The target is a DUF1364 domain-containing protein.

Target sequence: MSHYRNEKLRRAVASLPCQAEDCGIEGQTQASHSNQLRDGKGMGIKAHDYRLAALCVACHQQIDQGRDLSRSERQERWDEAHRRTIGLLFERGLVVVK

Starting nanobody, numbered sequentially rather than by an antibody scheme: QLQLVESGGGLVQPGGSLRLSCEASGFTVRRSNMYWYRQAPGKQRELVAFIPIGDITGYADSVKGRFTISRDNAKNTVYLQMNSLRPEDTAIYYCAKYKRRGYVLIGYWGKGTPVTVSS

In silico complex, binder last:
């Protein structure tokens, strides 16, 4: 099964403010993919584009490599940011259901 | 309950230095993303520096190399060391922290500390 790829969706996510817990950064948001195998992550292969979180550079690095957080805490922070990102995409009309 | 109190602002000549302090109560700075903003008269508030949980600090391009953000967890205080000050650094400086409540991001700000850089 091929990976879902959607550049418009990645751009829409990158237009949102950072969705990390307690982060107030609004500029320079990245569309951060899931690092979870169940979401299609593999060696040299990014997860599906429907598993994205809007994160600024600093929060993205903290979630990927943060020394003050466990792997489980980093995954939980990413998952919550993803849920907020999905909510905002629909609320702002960037994603619609036909 | 959550409070931020800035201090250390004042009048300084170009090329001078100031150290701003932000004393926090109601939460610990060690476990918080902390921010410094500034607002000059007639301009929008702009991010100056931030220190996230962990050690990776960030700076606006206009202050990079001149300003340093740090924290002292024992004093529950965040600092902004401002060196090589220029007239365009004149502003009210604010310490800030955010907290999410559901989908709403709530900002907590101090009253600000004014900095004037003038001959």

All structures and binding outcomes here are computed predictions, and none has been checked by experiment.

## Candidate 1

Problem: What does Y98H+R100K, in CDR3, do to the starting nanobody?

Solution: The candidate is predicted to bind more weakly, so the start remains the incumbent, the best design so far. Neither can be placed reliably on the target, so contacts offer no explanation.

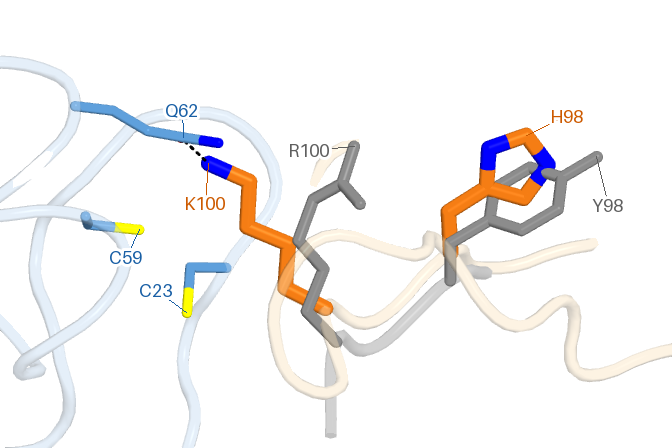
Y98H+R100K near target Cys23, Cys59 and Gln62, with the old binder laid onto the new pose, old side chains gray, new ones orange and target residues blue. In every panel, a dashed line is a polar contact in that particular model; the text follows the consensus of the predictions, so the two can differ.

## Candidate 2

Problem: How does R100K fare alone?

Solution: It too is predicted to bind more weakly than the start. Lysine keeps arginine's positive charge, but with no dependable pose for either design, the cause is unclear.

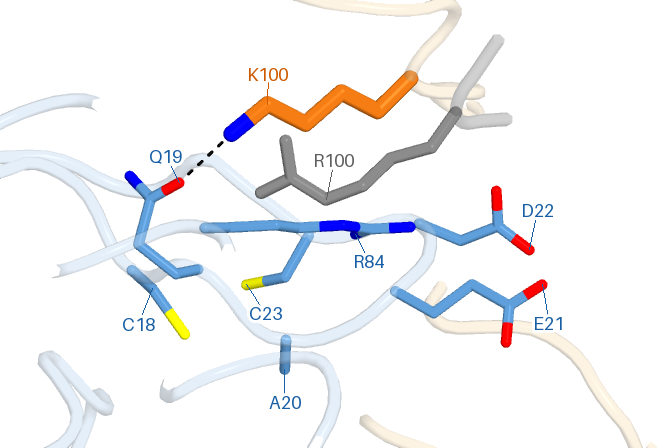
R100K beside target Cys18 through Cys23 and Arg84.

## Candidate 3

Problem: What happens when N33G removes a side chain from CDR1?

Solution: Predicted binding weakens. Glycine gives up an amide and frees the backbone, though the pose is too uncertain to show whether either matters.

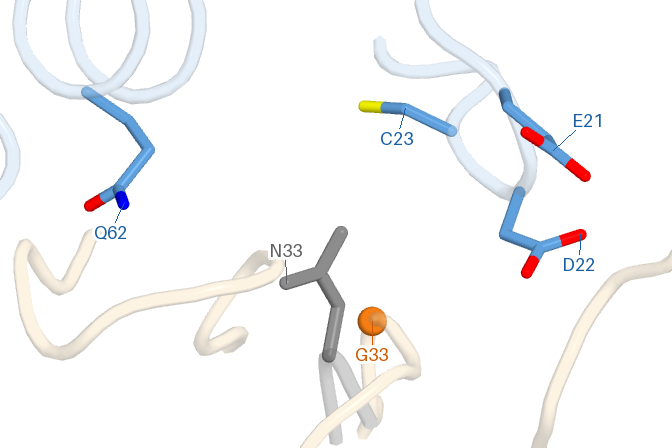
N33G with target Glu21, Asp22, Cys23 and Gln62.

## Candidate 4

Problem: What comes of Y98T, which trades a CDR3 ring for a small polar side chain?

Solution: The nanobody is predicted to bind more weakly. Its placement is unresolved before and after, so no lost contact can be identified.

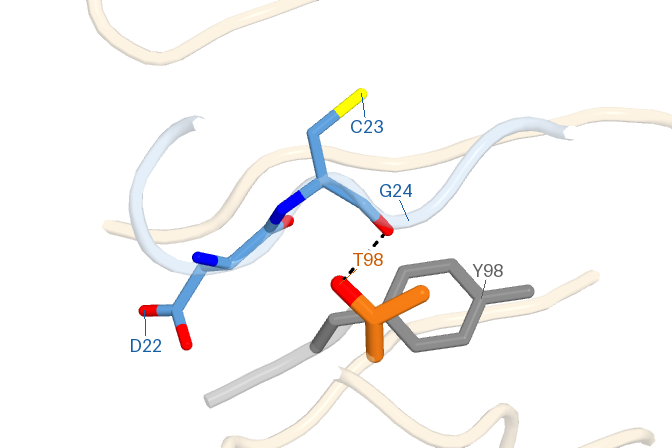
Y98T with target Asp22, Cys23 and Gly24.

## Candidate 5

Problem: How does G107D, which adds a negative charge to CDR3, affect the design?

Solution: Weaker binding is predicted again, with no trustworthy interface to explain it.

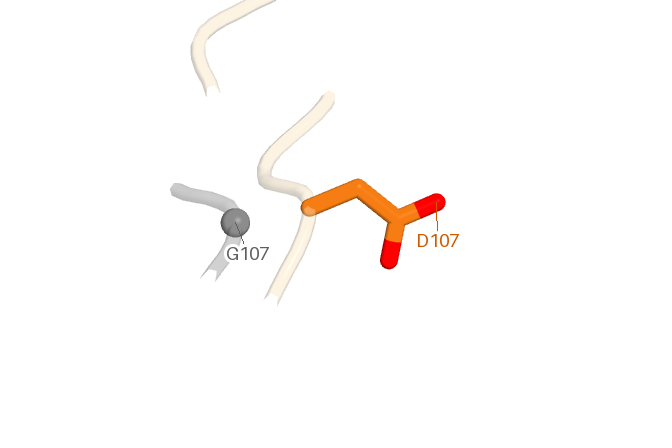
G107D, with no target residue near enough to draw.

## Candidate 6

Problem: What does F50T do in CDR2?

Solution: This candidate is predicted to bind more weakly, and the start stays the incumbent. A large hydrophobic surface is gone, but its partners cannot be assigned in such uncertain models.

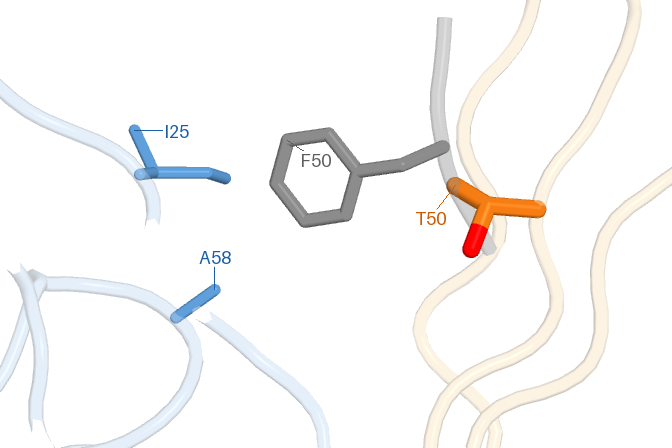
F50T with target Ile25 and Ala58.

## Candidate 7

Problem: What follows from P52T, also in CDR2?

Solution: The candidate is predicted to bind far more tightly and becomes the incumbent. A well-defined pose appears, yet binder Thr52 only grazes target Ala58 and Gln62, too little to explain the gain. Proline restricts the backbone and lacks an amide hydrogen, so its removal may let CDR2 adopt a shape that fits the target.

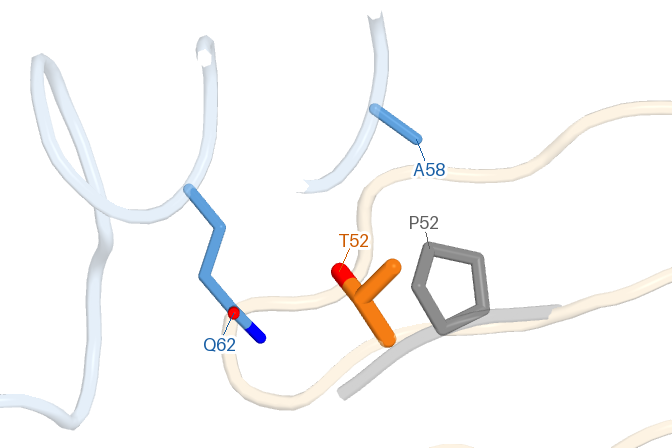
P52T with target Ala58 and Gln62.

## Candidate 8

Problem: How does the new incumbent respond to F50S+I53T+Y98K?

Solution: The result is predicted to bind far more weakly and is dropped. In the incumbent, binder Phe50 rests on target Ile25 and Ala58, binder Ile53 on target Leu69, and binder Tyr98 on target Asp22 through Gly24. With polar replacements at these sites, the pose becomes uncertain. Lost packing is a likely cause, though no substitution can be singled out.

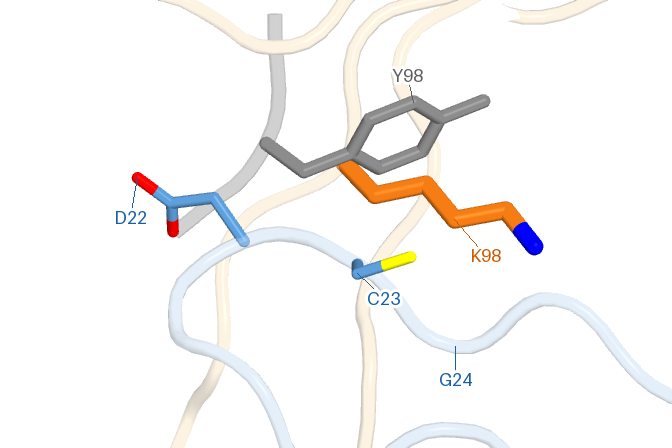
Y98K with target Asp22, Cys23 and Gly24.

## Candidate 9

Problem: What is the effect of R31V+N33K+Y103F, spanning CDR1 and CDR3?

Solution: Much weaker binding is predicted, and the defined pose is lost. Binder Arg31 normally forms a salt bridge with target Glu73 and a hydrogen bond to the Asp68 backbone, neither of which a valine side chain can supply. In the incumbent, binder Asn33 also hydrogen-bonds to target Asp22 and Gln62, while binder Tyr103 lies against target Arg84, Gly87 and Leu88. The CDR1 changes are chemically more drastic, but their share of the loss is unknown.

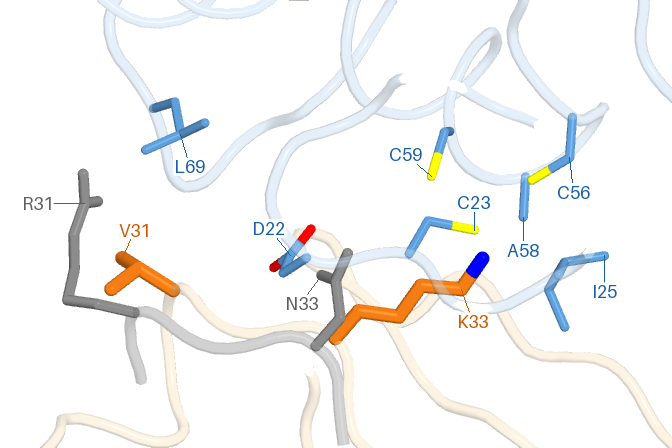
R31V+N33K among target residues including Asp22, Cys23, Ala58 and Leu69.

## Candidate 10

Problem: Where does I53L+Y103G leave the design?

Solution: It is predicted to bind more weakly, so the incumbent stands. Binder Leu53 keeps isoleucine's backbone hydrogen bond to target Gln62 and its contact with Leu69, whereas binder Gly103 lets go of the target helix bearing Arg84 and Leu88. That makes the missing ring the likelier cause. Elsewhere, binder Arg31 loses target Asp68 and Glu73, although binder Arg100 gains a hydrogen bond to the target Glu21 backbone.

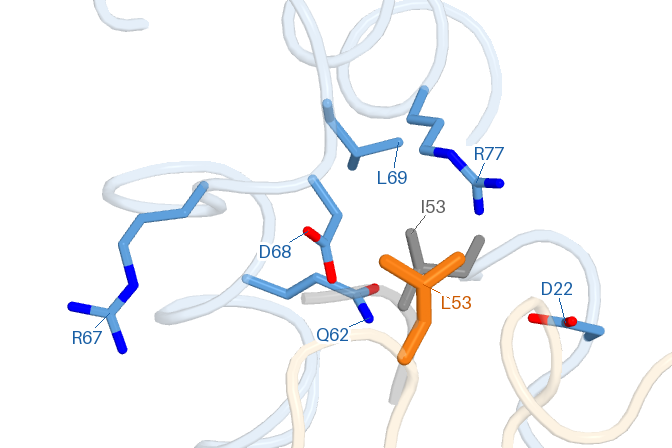
I53L among target residues including Gln62, Arg67, Asp68 and Leu69.

## Candidate 11

Problem: What if Y98T+R100S shortens two CDR3 side chains?

Solution: The candidate is predicted to bind far more weakly and has no reliable pose. In the incumbent, binder Arg100 hydrogen-bonds to the backbone of target Cys18 and Ala20 and lies along Gln19, Glu21 and Arg84. Serine is probably too short to do this, and threonine may not cover target Asp22 through Gly24 as binder Tyr98 does. Either or both could be responsible.

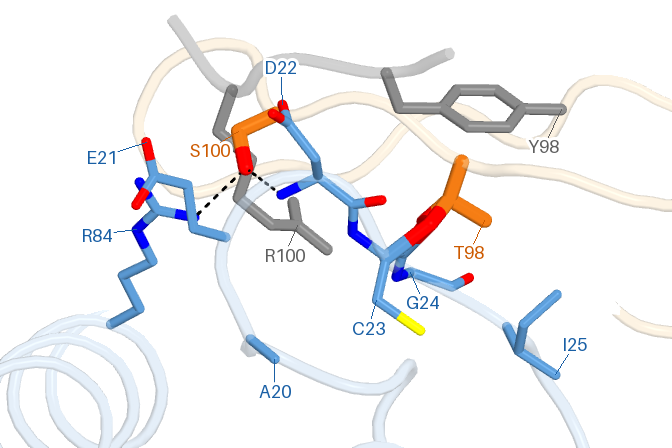
Y98T+R100S with target Ala20 through Ile25 and Arg84.

## Candidate 12

Problem: How does T52F+Y98H+G107S compare with the incumbent?

Solution: It is predicted to bind more tightly, and all three substitutions are carried forward. Where threonine hardly reaches the target, binder Phe52 nestles against target Ile25, Ala58, Cys59 and Gln62, a largely nonpolar patch suited to a ring. Binder His98 keeps tyrosine's partners, Ser107 makes no lasting contact, and Tyr35 loses touch with target Ile25. The contacts suggest Phe52 as the source of the gain, but this candidate does not isolate it.

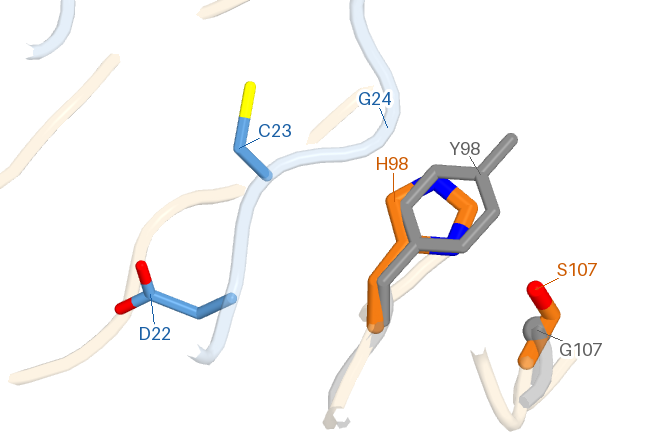
Y98H+G107S with target Asp22, Cys23 and Gly24.

## Candidate 13

Problem: What does the conservative CDR2 pair F52Y+D55E do?

Solution: Predicted binding is essentially unchanged, and the incumbent is kept. Binder Tyr52 holds target Ala58, Cys59 and Gln62 but loses Ile25. Binder Glu55 touches target Arg67 without aspartate's salt bridge and sits near the similarly charged Asp68. A new hydrogen bond from binder Tyr37 to the target Gly24 backbone may offset these costs.

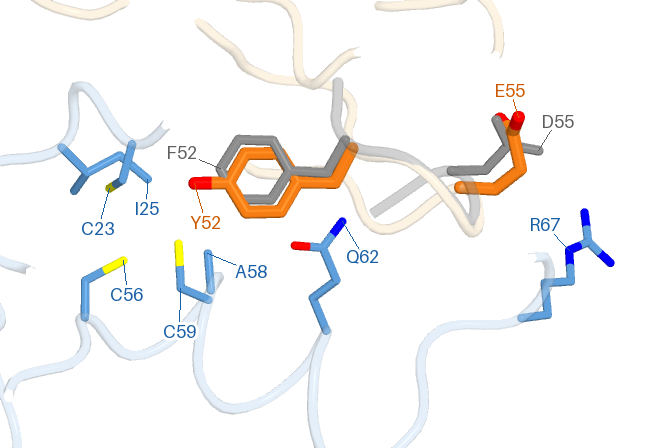
F52Y+D55E among target residues including Ile25, Ala58, Gln62 and Arg67.

## Candidate 14

Problem: What happens when I53L+R100K is applied to this incumbent?

Solution: The candidate is predicted to bind more tightly and takes over as incumbent. Binder Lys100 keeps the hydrogen bonds to the backbone of target Cys18, Ala20 and Glu21 and adds Cys23, despite the nearby positive charge of target Arg84. Binder Leu53 retains its backbone bond to target Gln62 but no longer leans on Asp68 and Leu69. Among other shifts, binder Ile56 reaches target Gly66, and the backbone of binder Gly102 bonds to target Arg84.

Lysine's compact ammonium group may suit the carbonyls of this target loop. However, R100K alone weakens predicted binding in the starting design, so any benefit seems to depend on the surrounding sequence, and here it cannot be separated from I53L.

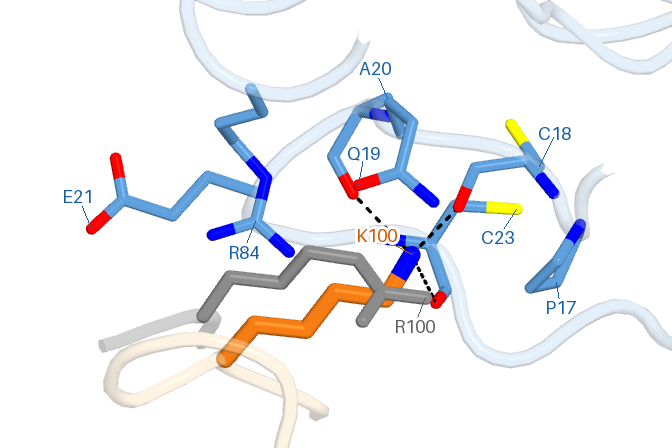
R100K among target residues including Cys18, Ala20, Glu21, Cys23 and Arg84.

## Candidate 15

Problem: What does I56Y, which brings another ring into CDR2, do?

Solution: The design is predicted to bind far more weakly. Binder Ile56 fits against target Gln61, Gln62 and Gly66, whereas tyrosine meets Ala58 and hydrogen-bonds to Gln61, leaving the others. Binder Tyr103 also loses target Gln19 and its bond to the Arg84 backbone. The new hydrogen bond apparently cannot repay the disturbed fit.

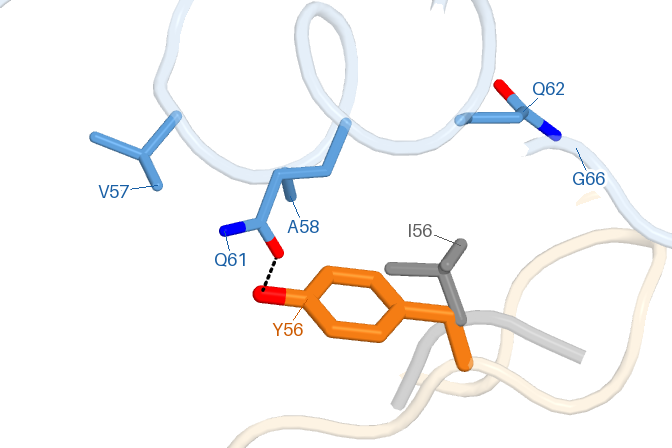
I56Y with target Val57, Ala58, Gln61, Gln62 and Gly66.

## Candidate 16

Problem: What about I56L, which only moves the side chain's branch point?

Solution: Binding is predicted to be weaker, so isoleucine stays. Binder Leu56 keeps target Gln61 and Gln62 but exchanges Gly66 for Ala58, and binder Tyr103 suffers the same losses as with I56Y. Both replacements give up target Gly66, suggesting that shape matters here as well as hydrophobicity.

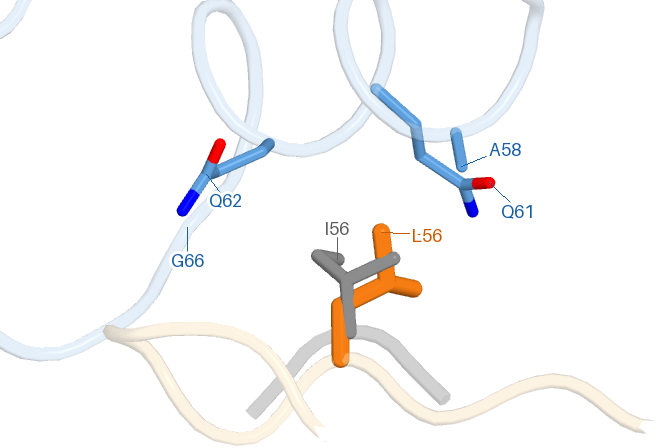
I56L with target Ala58, Gln61, Gln62 and Gly66.

## Candidate 17

Problem: How does F52N, a change from ring to amide, turn out?

Solution: This candidate is predicted to bind far more weakly. Binder Asn52 merely brushes target Ala58, Cys59 and Gln62 and misses Ile25. Hydrogen bonds from binder Asn33 to target Gln62 and from binder Gly54 to target Arg67 disappear too. As a lone substitution, it supports the inference that the ring fills this patch and steadies its neighbours.

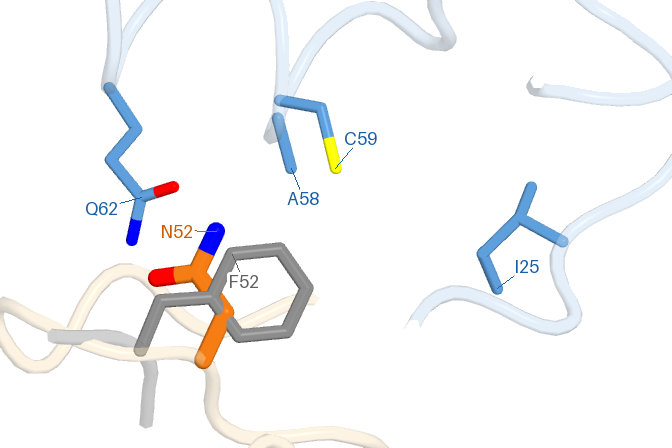
F52N with target Ile25, Ala58, Cys59 and Gln62.

## Candidate 18

Problem: What results from I56L+H98Q+Y103G?

Solution: Far weaker binding is predicted, and the incumbent remains. Binder Leu56 again trades target Gly66 for Ala58. Binder Gln98 hydrogen-bonds to the backbone of target Gly24, which histidine simply touches, while binder Tyr35 loses its own bond there. Removing binder Tyr103 erases packing with target Gln19, Arg84, Leu88 and Glu91, along with hydrogen bonds to that helix's backbone. The drop exceeds that of I56L alone, plausibly because of the lost tyrosine, though H98Q may contribute.

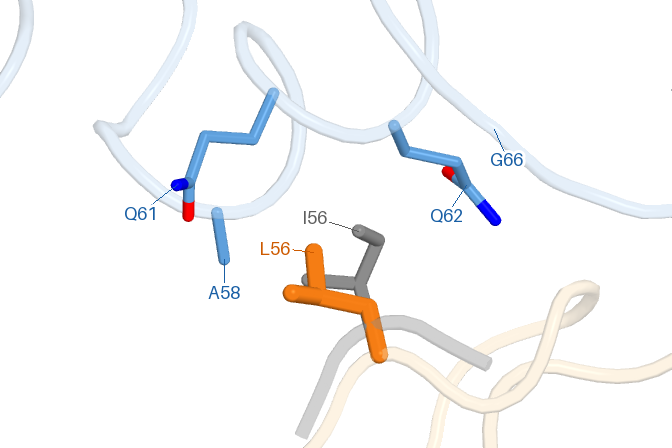
I56L beside target Ala58, Gln61, Gln62 and Gly66.

## The resulting design

Candidate 14 is the best overall. It differs from the start by P52F+I53L+Y98H+R100K+G107S and is predicted to bind far more tightly, through a confidently modelled interface.

Final sequence: QLQLVESGGGLVQPGGSLRLSCEASGFTVRRSNMYWYRQAPGKQRELVAFIFLGDITGYADSVKGRFTISRDNAKNTVYLQMNSLRPEDTAIYYCAKHKKRGYVLISYWGKGTPVTVSS

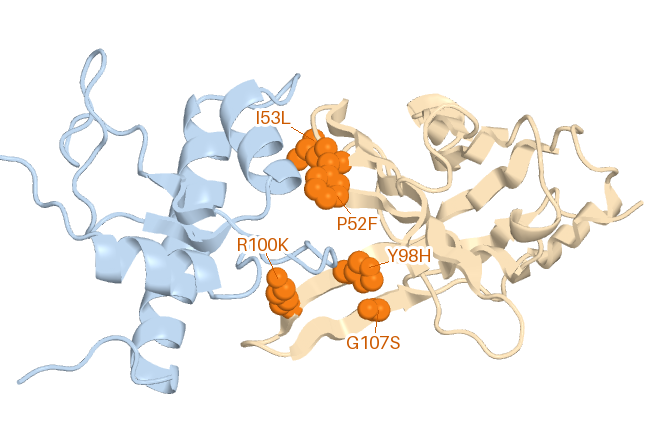
The whole final complex, with the target pale blue, the binder pale orange and side chains that differ from the start as orange spheres.

## What this target wants from a binder

In CDR2, the predictions favor hydrophobic side chains against target Ile25 and the helix running through Ala58 and Gln62. Binder position 52 does best with an aromatic ring, alongside Phe50, and position 56 prefers isoleucine, which reaches target Gly66. Binder Leu53 and Gly54 contribute through backbone hydrogen bonds.

In CDR3, they favor a long, positively charged hydrogen-bond donor at 100, facing the backbone of the target's Cys18 to Cys23 loop, and tyrosine at 103, against target Arg84, Leu88 and Glu91. Histidine or tyrosine at binder position 98 covers target Gly24. In CDR1, the favored design keeps polar partners: binder Arg31 for target Glu73, binder Asn33 for target Asp22 and Gln62, and binder Tyr35 for the backbone of target Asp22 and Gly24.

The predictions argue against proline or asparagine at binder position 52, and against tyrosine or leucine at 56. They also disfavor small side chains at 50, 98, 100 and 103, and replacing Arg31 or Asn33, although that evidence comes from combined substitutions or uncertain poses.